Engineer: The target is a WYL domain-containing protein from Bacillota, possibly a single domain of it: MKILNEPVDMIAIFYKESGKIKPFKFRYKDTSVRVEKISKIYEEKLAGNKRIVFVCIHNGKDIYELKYEVDTCRWFLFKK

The starting nanobody, numbered sequentially along its chain, is: EVQLVESGGGLVQPGGSLRLSCAASGGTSRYDFRGWFRQAPGKEREFVAAIDLSDGDTAYADSVKGRFTISADNSKNTAYLQMNSLKPEDTAVYYCAKLYFGGRYDWGQGTLVTVSS

Folding the sequences together gives this model.
């Protein structure tokens, strides 16, 4: 199932001194999903807006991305 | 409306321990995320630890890993912060929070922890 740029509600931890961001859980279709493993973090721009991309692995095999849009403080889900 | 009441703060020597409690009442959320934050004088409030009461998942600030442990007693709707090996740098007002999906927080009034010789 393809998911493109789906807005999600997120619980995330922002570490002040390091600037690190740790997504903890998000809500997708009324189901809470724990962020189990983040394999890669990188930055991109979408329409001029900076996004921090977290490449996540669920159950050891299912890959998805969470994107944090810095200027709006909004989170988006991508799954191919 | 959730109400959060912190307790357990006080004065302690470096290397000592304290246990903070955060009792909650009210609220209607199915999910219950509790966190501890702290604010030292002249600084912004910073994250310390969080727990998901539904499954026990935890997260910690790097500065407290291995020294602080967050836990919960769901029967009392209470979260705890066990603080060991305390340092003067841990001196702050400690706030309990309930975290919600969508980024809203409910805050307690705070409890002062002072670590000094």
């Amino acid at each position: 199932m393809k998911i493109l740029n789906e807005p999600v509600d997120m619980i995330a931890i922002f570490y002040k001194e390091s600037g690190k961001i740790k997504p903890f859980k998000f809500r997708y279709k009324d189901t809470s999903v724990r962020v189990e493993k983040i394999s890669k973090i990188y930055e991109e721009k979408l329409a001029g807006n900076k996004r921090i991309v977290f490449v996540c692995i669920h159950n050891g095999k299912d890959i998805y991305e969470l994107k944090y849009e810095v200027d709006t403080c909004r989170w988006f889900l991508f799954k191919k | 409306e959730v109400q959060l009441v912190e307790s357990g703060g006080g004065l302690v020597q470096p290397g000592g321990s304290l246990r903070l409690s955060c009792a909650a009442s009210g609220g209607t959320s199915r999910y219950d995320f509790r966190g501890w934050f702290r604010q030292a004088p002249g600084k912004e409030r910073e994250f310390v630890a969080a727990i998901d009461l539904s499954d026990g998942d935890t997260a910690y600030a790097d500065s407290v890993k291995g020294r602080f442990t967050i836990s919960a007693d769901n029967s009392k709707n209470t979260a705890y912060l066990q603080m060991n090996s305390l340092k003067p740098e841990d001196t702050a007002v400690y706030y309990c929070a309930k975290l919600y999906f969508g980024g809203r927080y409910d805050w307690g009034q705070g409890t002062l922890v002072t670590v000094s010789s």

Analyst: All structures and binding outcomes here are predicted, not measured.

Engineer: Tell me plainly whether Y31F, in the binder's CDR1, helps or harms predicted binding.

Analyst: Tyr31 has no contacts to assign, since the starting design lacks a reliable pose. The replacement is predicted to help and is kept. Phe31 rests against target Ser32, suggesting that this spot suits a ring without a polar hydroxyl.

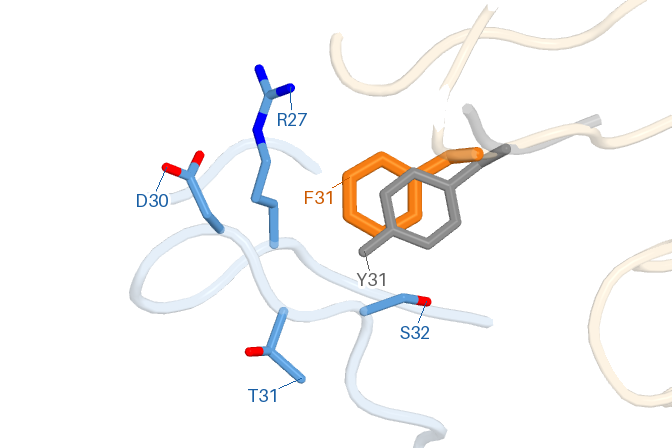
Y31F is shown with the old side chain in gray, the new in orange, and target Arg27, Asp30, Thr31 and Ser32 in blue. Throughout, dashed lines are the polar contacts of just the one model drawn; only those that persist from model to model count as bonds in the text.

Engineer: What is the net effect of adding L53M, S54N and T58S in CDR2, with G102S in CDR3?

Analyst: Leu53 and Ser54 make no lasting contact, Thr58 grazes target Phe24, and Gly102 forms a backbone-to-backbone hydrogen bond with target Met10. No net effect is predicted, so the mutant is set aside. The CDR2 positions stay peripheral, while the Met10 bond disappears and binder Phe101 leaves target Lys25. The contacts don't explain why those losses are tolerated.

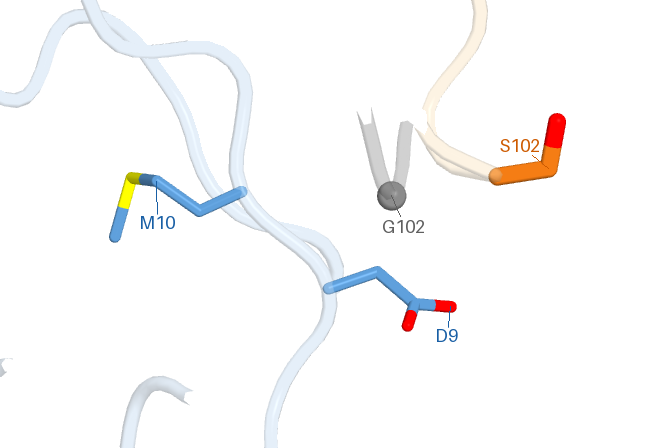
G102S is shown with target Asp9 and Met10.

Engineer: Which should bind more tightly, the CDR3 mutant G103Y or the best design so far?

Analyst: Gly103 only brushes target Met10. The best design so far is predicted to bind more tightly. With Tyr103 there is no dependable pose, perhaps because the loop needs glycine's small size or flexibility.

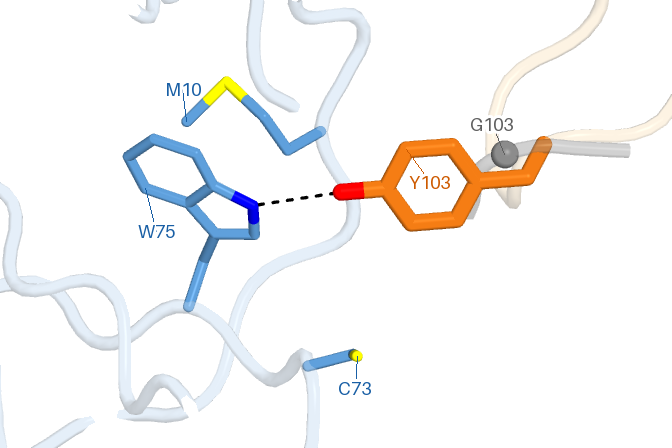
G103Y is shown with target Met10, Cys73 and Trp75.

Engineer: Where does G103L stand relative to the best design so far?

Analyst: It replaces the same glycine beside target Met10, and falls behind in predicted binding. The pose is again uncertain, so the difficulty probably extends beyond aromatic rings. Gly103 stays.

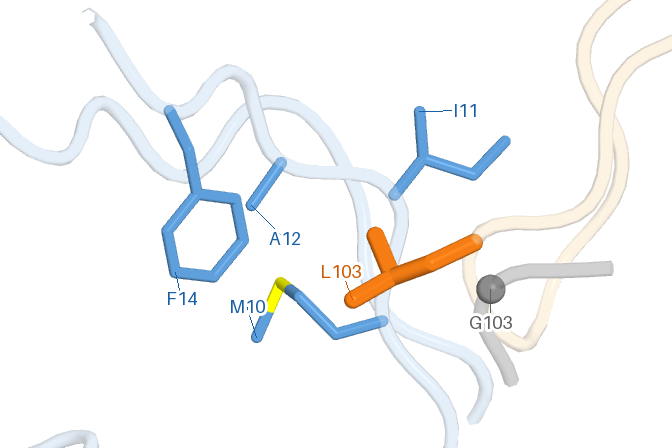
G103L is shown with target Met10, Ile11, Ala12 and Phe14.

Engineer: Is L99D, in CDR3, an improvement?

Analyst: Leu99 lies against target Ile11. The prediction is a large step backward, with no reliable pose. Aspartate likely puts a charge, costly to withdraw from water, where two hydrophobic side chains met.

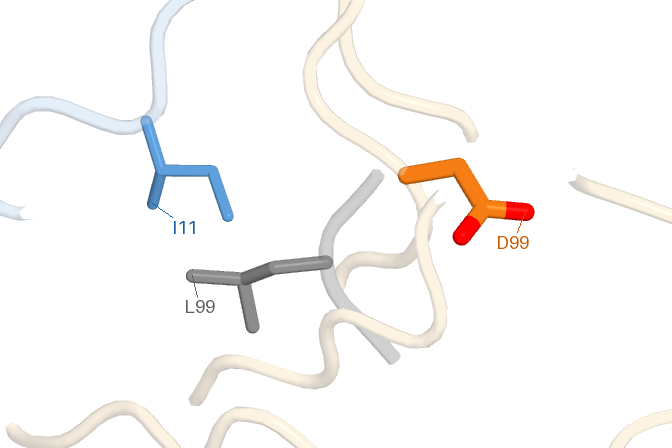
L99D is shown with target Ile11.

Engineer: Sort the CDR1 pair R30A and D32N: stronger binder, weaker binder or no change?

Analyst: Binder Arg30 forms a salt bridge with target Asp30, while binder Asp32 has no consistent partner. The mutant is a predicted weaker binder and cannot be placed with confidence. Losing the charge pair is a plausible cause, though neither replacement is tested alone.

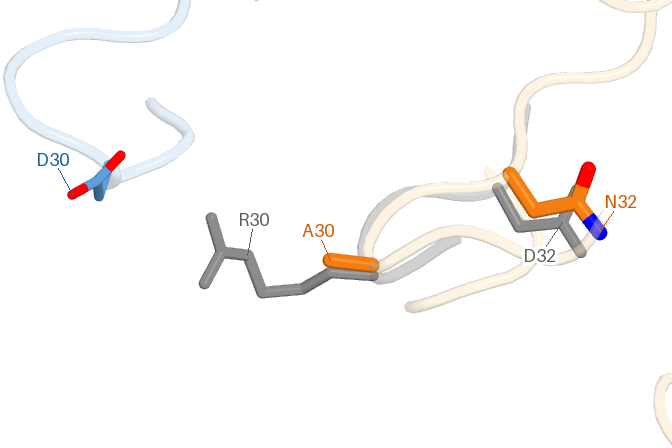
R30A and D32N are shown with target Asp30.

Engineer: Do T58D and A59I, together in CDR2, help or harm?

Analyst: Thr58 skims target Phe24, and Ala59 skims target Ile13 and Lys22. They help predicted binding, and both carry forward. Asp58 makes a backbone hydrogen bond to target Arg34, and Ile59 settles against target Lys22 and Phe24. Binder Tyr60 gains a backbone hydrogen bond to that lysine, although binder Asp57 stops packing against the arginine. Isoleucine may fill space that alanine leaves empty, but the credit belongs to the pair.

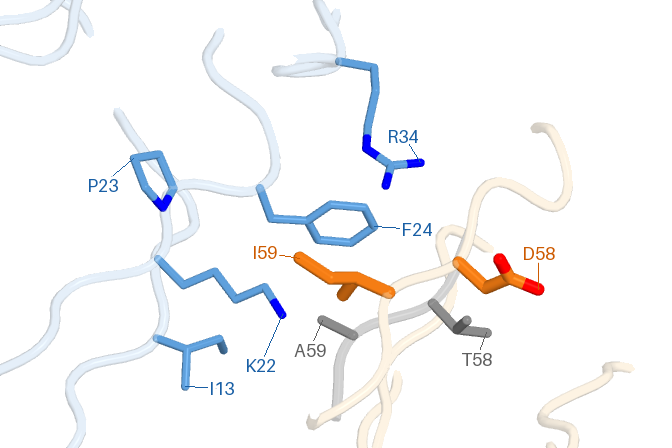
A59I and T58D are shown with target Ile13, Lys22, Pro23, Phe24 and Arg34.

Engineer: What is the net effect of F33G in CDR1?

Analyst: Phe33 sits against target Ile11, Phe24 and Lys25. A net loss in binding is predicted. Gly33 scarcely reaches Ile11, and the pose shifts. Binder Arg30 and Tyr60 lose hydrogen bonds to target Asp30 and Lys22, respectively, and binder Phe31 leaves target Ser32. The ring at 33 seems to steady the wider interface, and it stays.

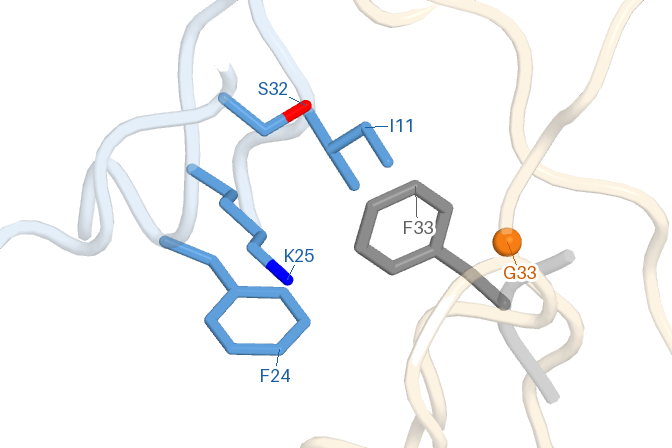
F33G is shown with target Ile11, Phe24, Lys25 and Ser32.

Engineer: Compare D52E, in CDR2, with the best design so far. Which binds more tightly?

Analyst: Asp52 both packs and forms a salt bridge with target Lys25. The mutant is predicted to bind more tightly and becomes the best design so far. Glu52 keeps the bridge and adds a hydrogen bond to target Ser32, probably thanks to its longer reach. Binder Phe31 also gains contact with target Thr31, and binder Phe101 with target Ser32.

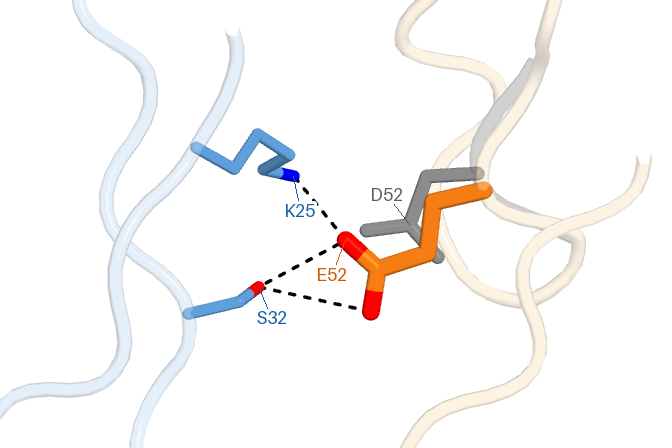
D52E is shown with target Lys25 and Ser32.

Engineer: Where does a CDR3 mutant with Y100F and G103K stand?

Analyst: Tyr100 lightly touches target Met10 and Ile11, and Gly103 brushes that methionine. Its computed binding is behind the best design so far. Phe100 just grazes Ile11, and Lys103 finds no regular partner. Binder Leu99 loses its packing, and binder Gly102 and Tyr60 their backbone bonds. Binder Asp57 gains a salt bridge to target Arg34 and binder Ile59 meets target Ile13, apparently without compensating. Earlier results cast suspicion on position 103, but Y100F may contribute.

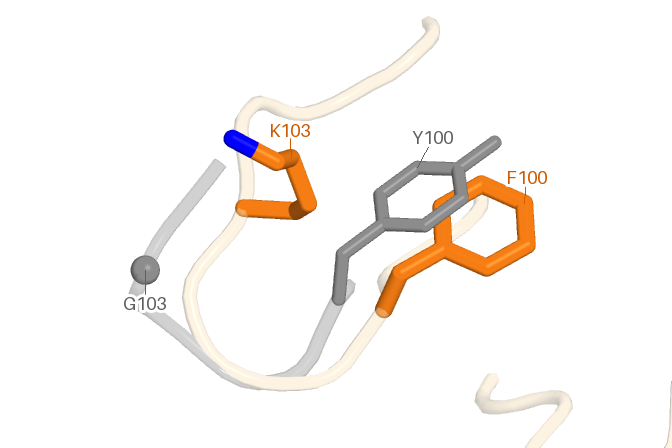
Y100F and G103K are shown, with no target residue near enough to draw.

Engineer: Is F33Y an improvement over the best design so far?

Analyst: Phe33 covers target Ile11, Phe24 and Lys25. Predicted binding takes a large step backward, although Tyr33 touches the same residues. Binder Glu52 loses its bond to target Ser32, binder Phe31 its contact with target Thr31, and binder Glu44 its salt bridge to target Lys16. Other contacts appear, including binder Phe47 with target Tyr15. The hydroxyl may be poorly accommodated in a largely nonpolar spot.

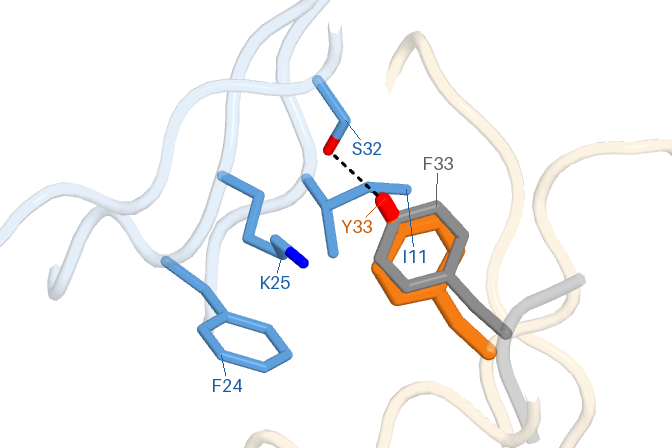
F33Y is shown with target Ile11, Phe24, Lys25 and Ser32.

Engineer: Which bin does F31R go in: stronger, weaker or no change?

Analyst: Phe31 now lies across target Arg27, Thr31 and Ser32. The mutant is expected to bind far more weakly. Arg31 hydrogen-bonds to Ser32 but brings its positive charge close to Arg27, so repulsion is a likely cause. Binder Arg30 also loses its salt bridge, and binder Glu52 and Phe101 their interactions with target Ser32.

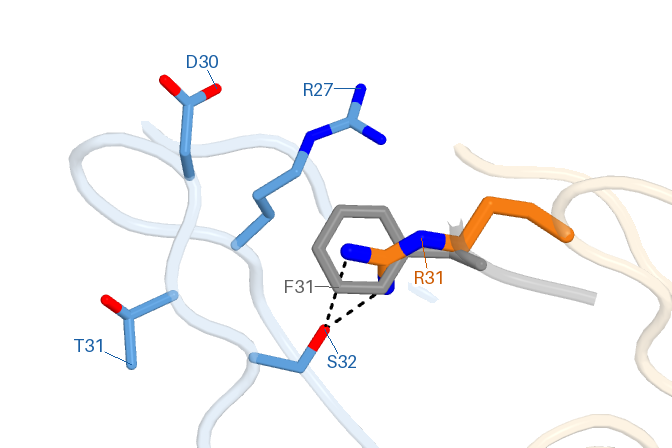
F31R is shown with target Arg27, Asp30, Thr31 and Ser32.

Engineer: Does Y105I, in CDR3, help or harm?

Analyst: Tyr105 makes only glancing contact with target Ala12. The replacement harms modelled binding. Ile105 has no persistent contact, binder Gly102 loses its bond to target Met10, and binder Tyr60 and Asp62 lose their links to target Lys22, though binder Asp57 gains a salt bridge to target Arg34. The effect may be indirect, through the way CDR3 sits.

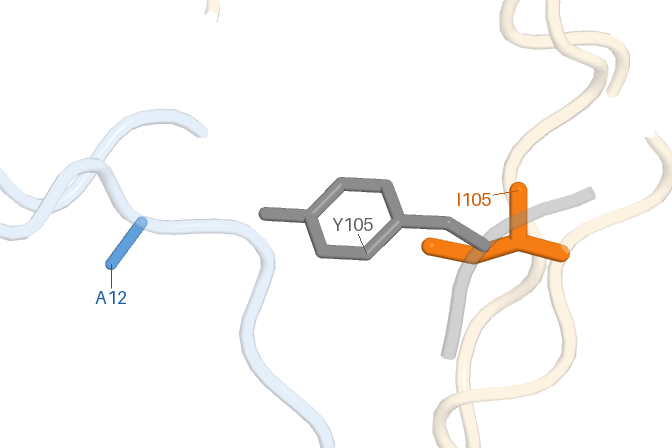
Y105I is shown with target Ala12.

Engineer: What is the net effect of combining R30K, D55N, F101W and Y105R across the three CDRs?

Analyst: Binder Arg30 holds target Asp30 through packing, a salt bridge and a hydrogen bond to its backbone. Asp55 pairs with target Lys25, and Tyr105 grazes target Ala12. Phe101 spans target Asp9, Met10, Ile11, Lys25, Phe26, Arg27 and Ser32. A net gain is predicted, and all four are kept.

Lys30 and Trp101 preserve their predecessors' contacts. Asn55 gives up the salt bridge and brushes target Lys25 and Ser32, while Arg105 skims target Ala12 and Ile13. Binder Glu52 gains packing against target Lys25. Tryptophan's larger ring may cover its patch more fully, but no replacement can be singled out.

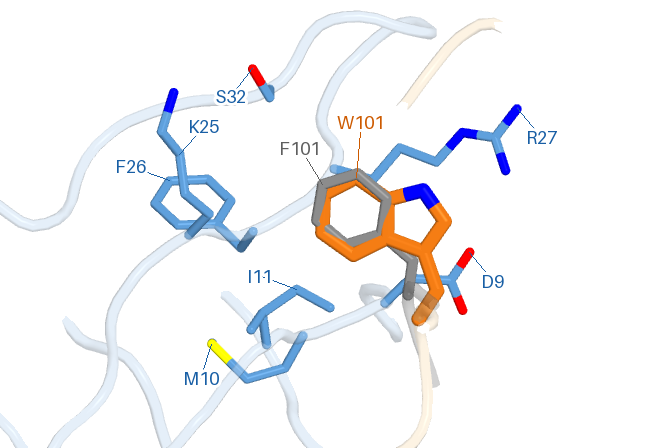
F101W is shown with target Asp9, Met10, Ile11, Lys25, Phe26, Arg27 and Ser32.

Engineer: Which should hold the target more tightly, G102P or the best design so far?

Analyst: Gly102 bonds backbone to backbone with target Met10. The predictions favor the best design so far by a wide margin, and the mutant has no trustworthy pose. Proline lacks an amide hydrogen and restricts the backbone. Since the earlier Ser102 mutant loses that bond without a net cost, distortion of the loop is the likelier explanation.

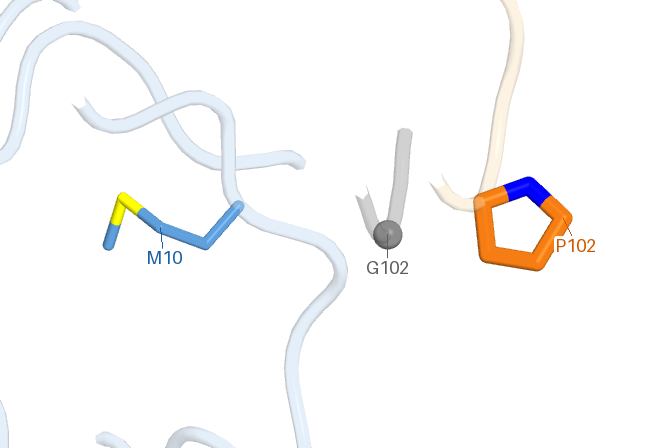
G102P is shown with target Met10.

Engineer: Where does the combination of F31L, F33S, A50I and R105I stand?

Analyst: Phe31 contacts target Arg27, Thr31 and Ser32, and Phe33 contacts target Ile11, Phe24 and Lys25. Ala50, in CDR2, grazes target Phe24, and Arg105 grazes target Ala12 and Ile13. The mutant is far behind in predicted binding, with no reliable pose. Removing both CDR1 rings probably costs important packing, though the four effects cannot be separated.

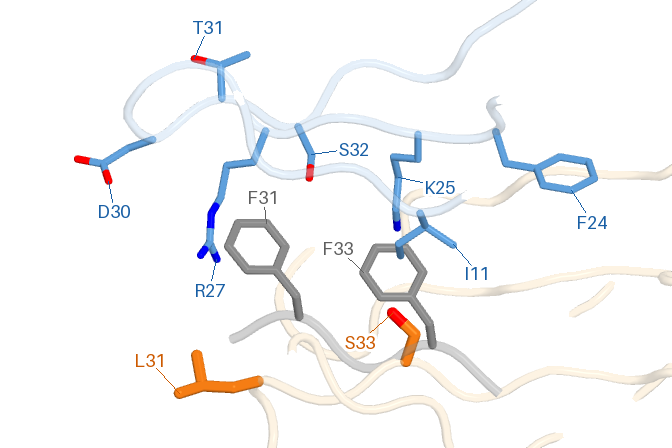
F31L and F33S are shown with target Ile11, Phe24, Lys25, Arg27, Asp30, Thr31 and Ser32.

Engineer: Is F33Y an improvement when made in the present best design so far?

Analyst: Phe33 still rests on target Ile11, Phe24 and Lys25. Again, the prediction is a large step backward. Tyr33 retains those partners, and binder Lys30 merely loses its packing against target Asp30. The contacts don't explain so large a drop, but its recurrence suggests the hydroxyl itself is unwelcome.

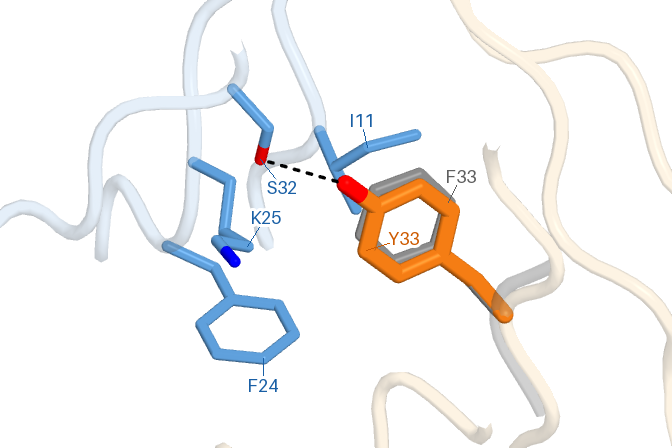
F33Y is shown with target Ile11, Phe24, Lys25 and Ser32.

Engineer: Which design is best overall?

Analyst: The one carrying R30K, Y31F, D52E, D55N, T58D, A59I, F101W and Y105R. It has a confidently modelled interface and far better predicted binding than the start: EVQLVESGGGLVQPGGSLRLSCAASGGTSKFDFRGWFRQAPGKEREFVAAIELSNGDDIYADSVKGRFTISADNSKNTAYLQMNSLKPEDTAVYYCAKLYWGGRRDWGQGTLVTVSS

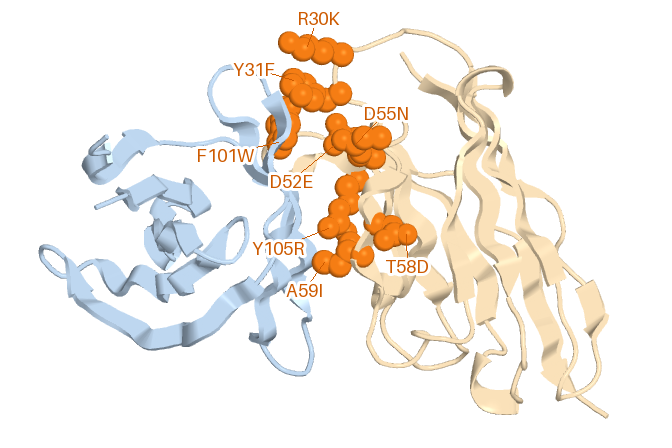
The final complex is shown with the target in pale blue, the binder in pale orange, and side chains that differ from the start as orange spheres.

Engineer: What does this target want from a binder?

Analyst: The predictions favor hydrophobic packing across its strands, supplied by binder Phe31, Phe33, Phe47, Ile59, Leu99 and a large aromatic at 101. They also favor complementary charges: a positive residue at binder position 30 for target Asp30, binder Glu52 and Asp57 for target Lys25, and binder Asp62 for target Lys20 and Lys22. Backbone hydrogen bonds link binder Asp58, Tyr60 and Gly102 to target Arg34, Lys22 and Met10, respectively.

On the binder, the predictions argue against removing the ring at 33 or adding a hydroxyl to it, and against arginine at 31, aspartate at 99, proline at 102, bulky residues at 103 and isoleucine at 105.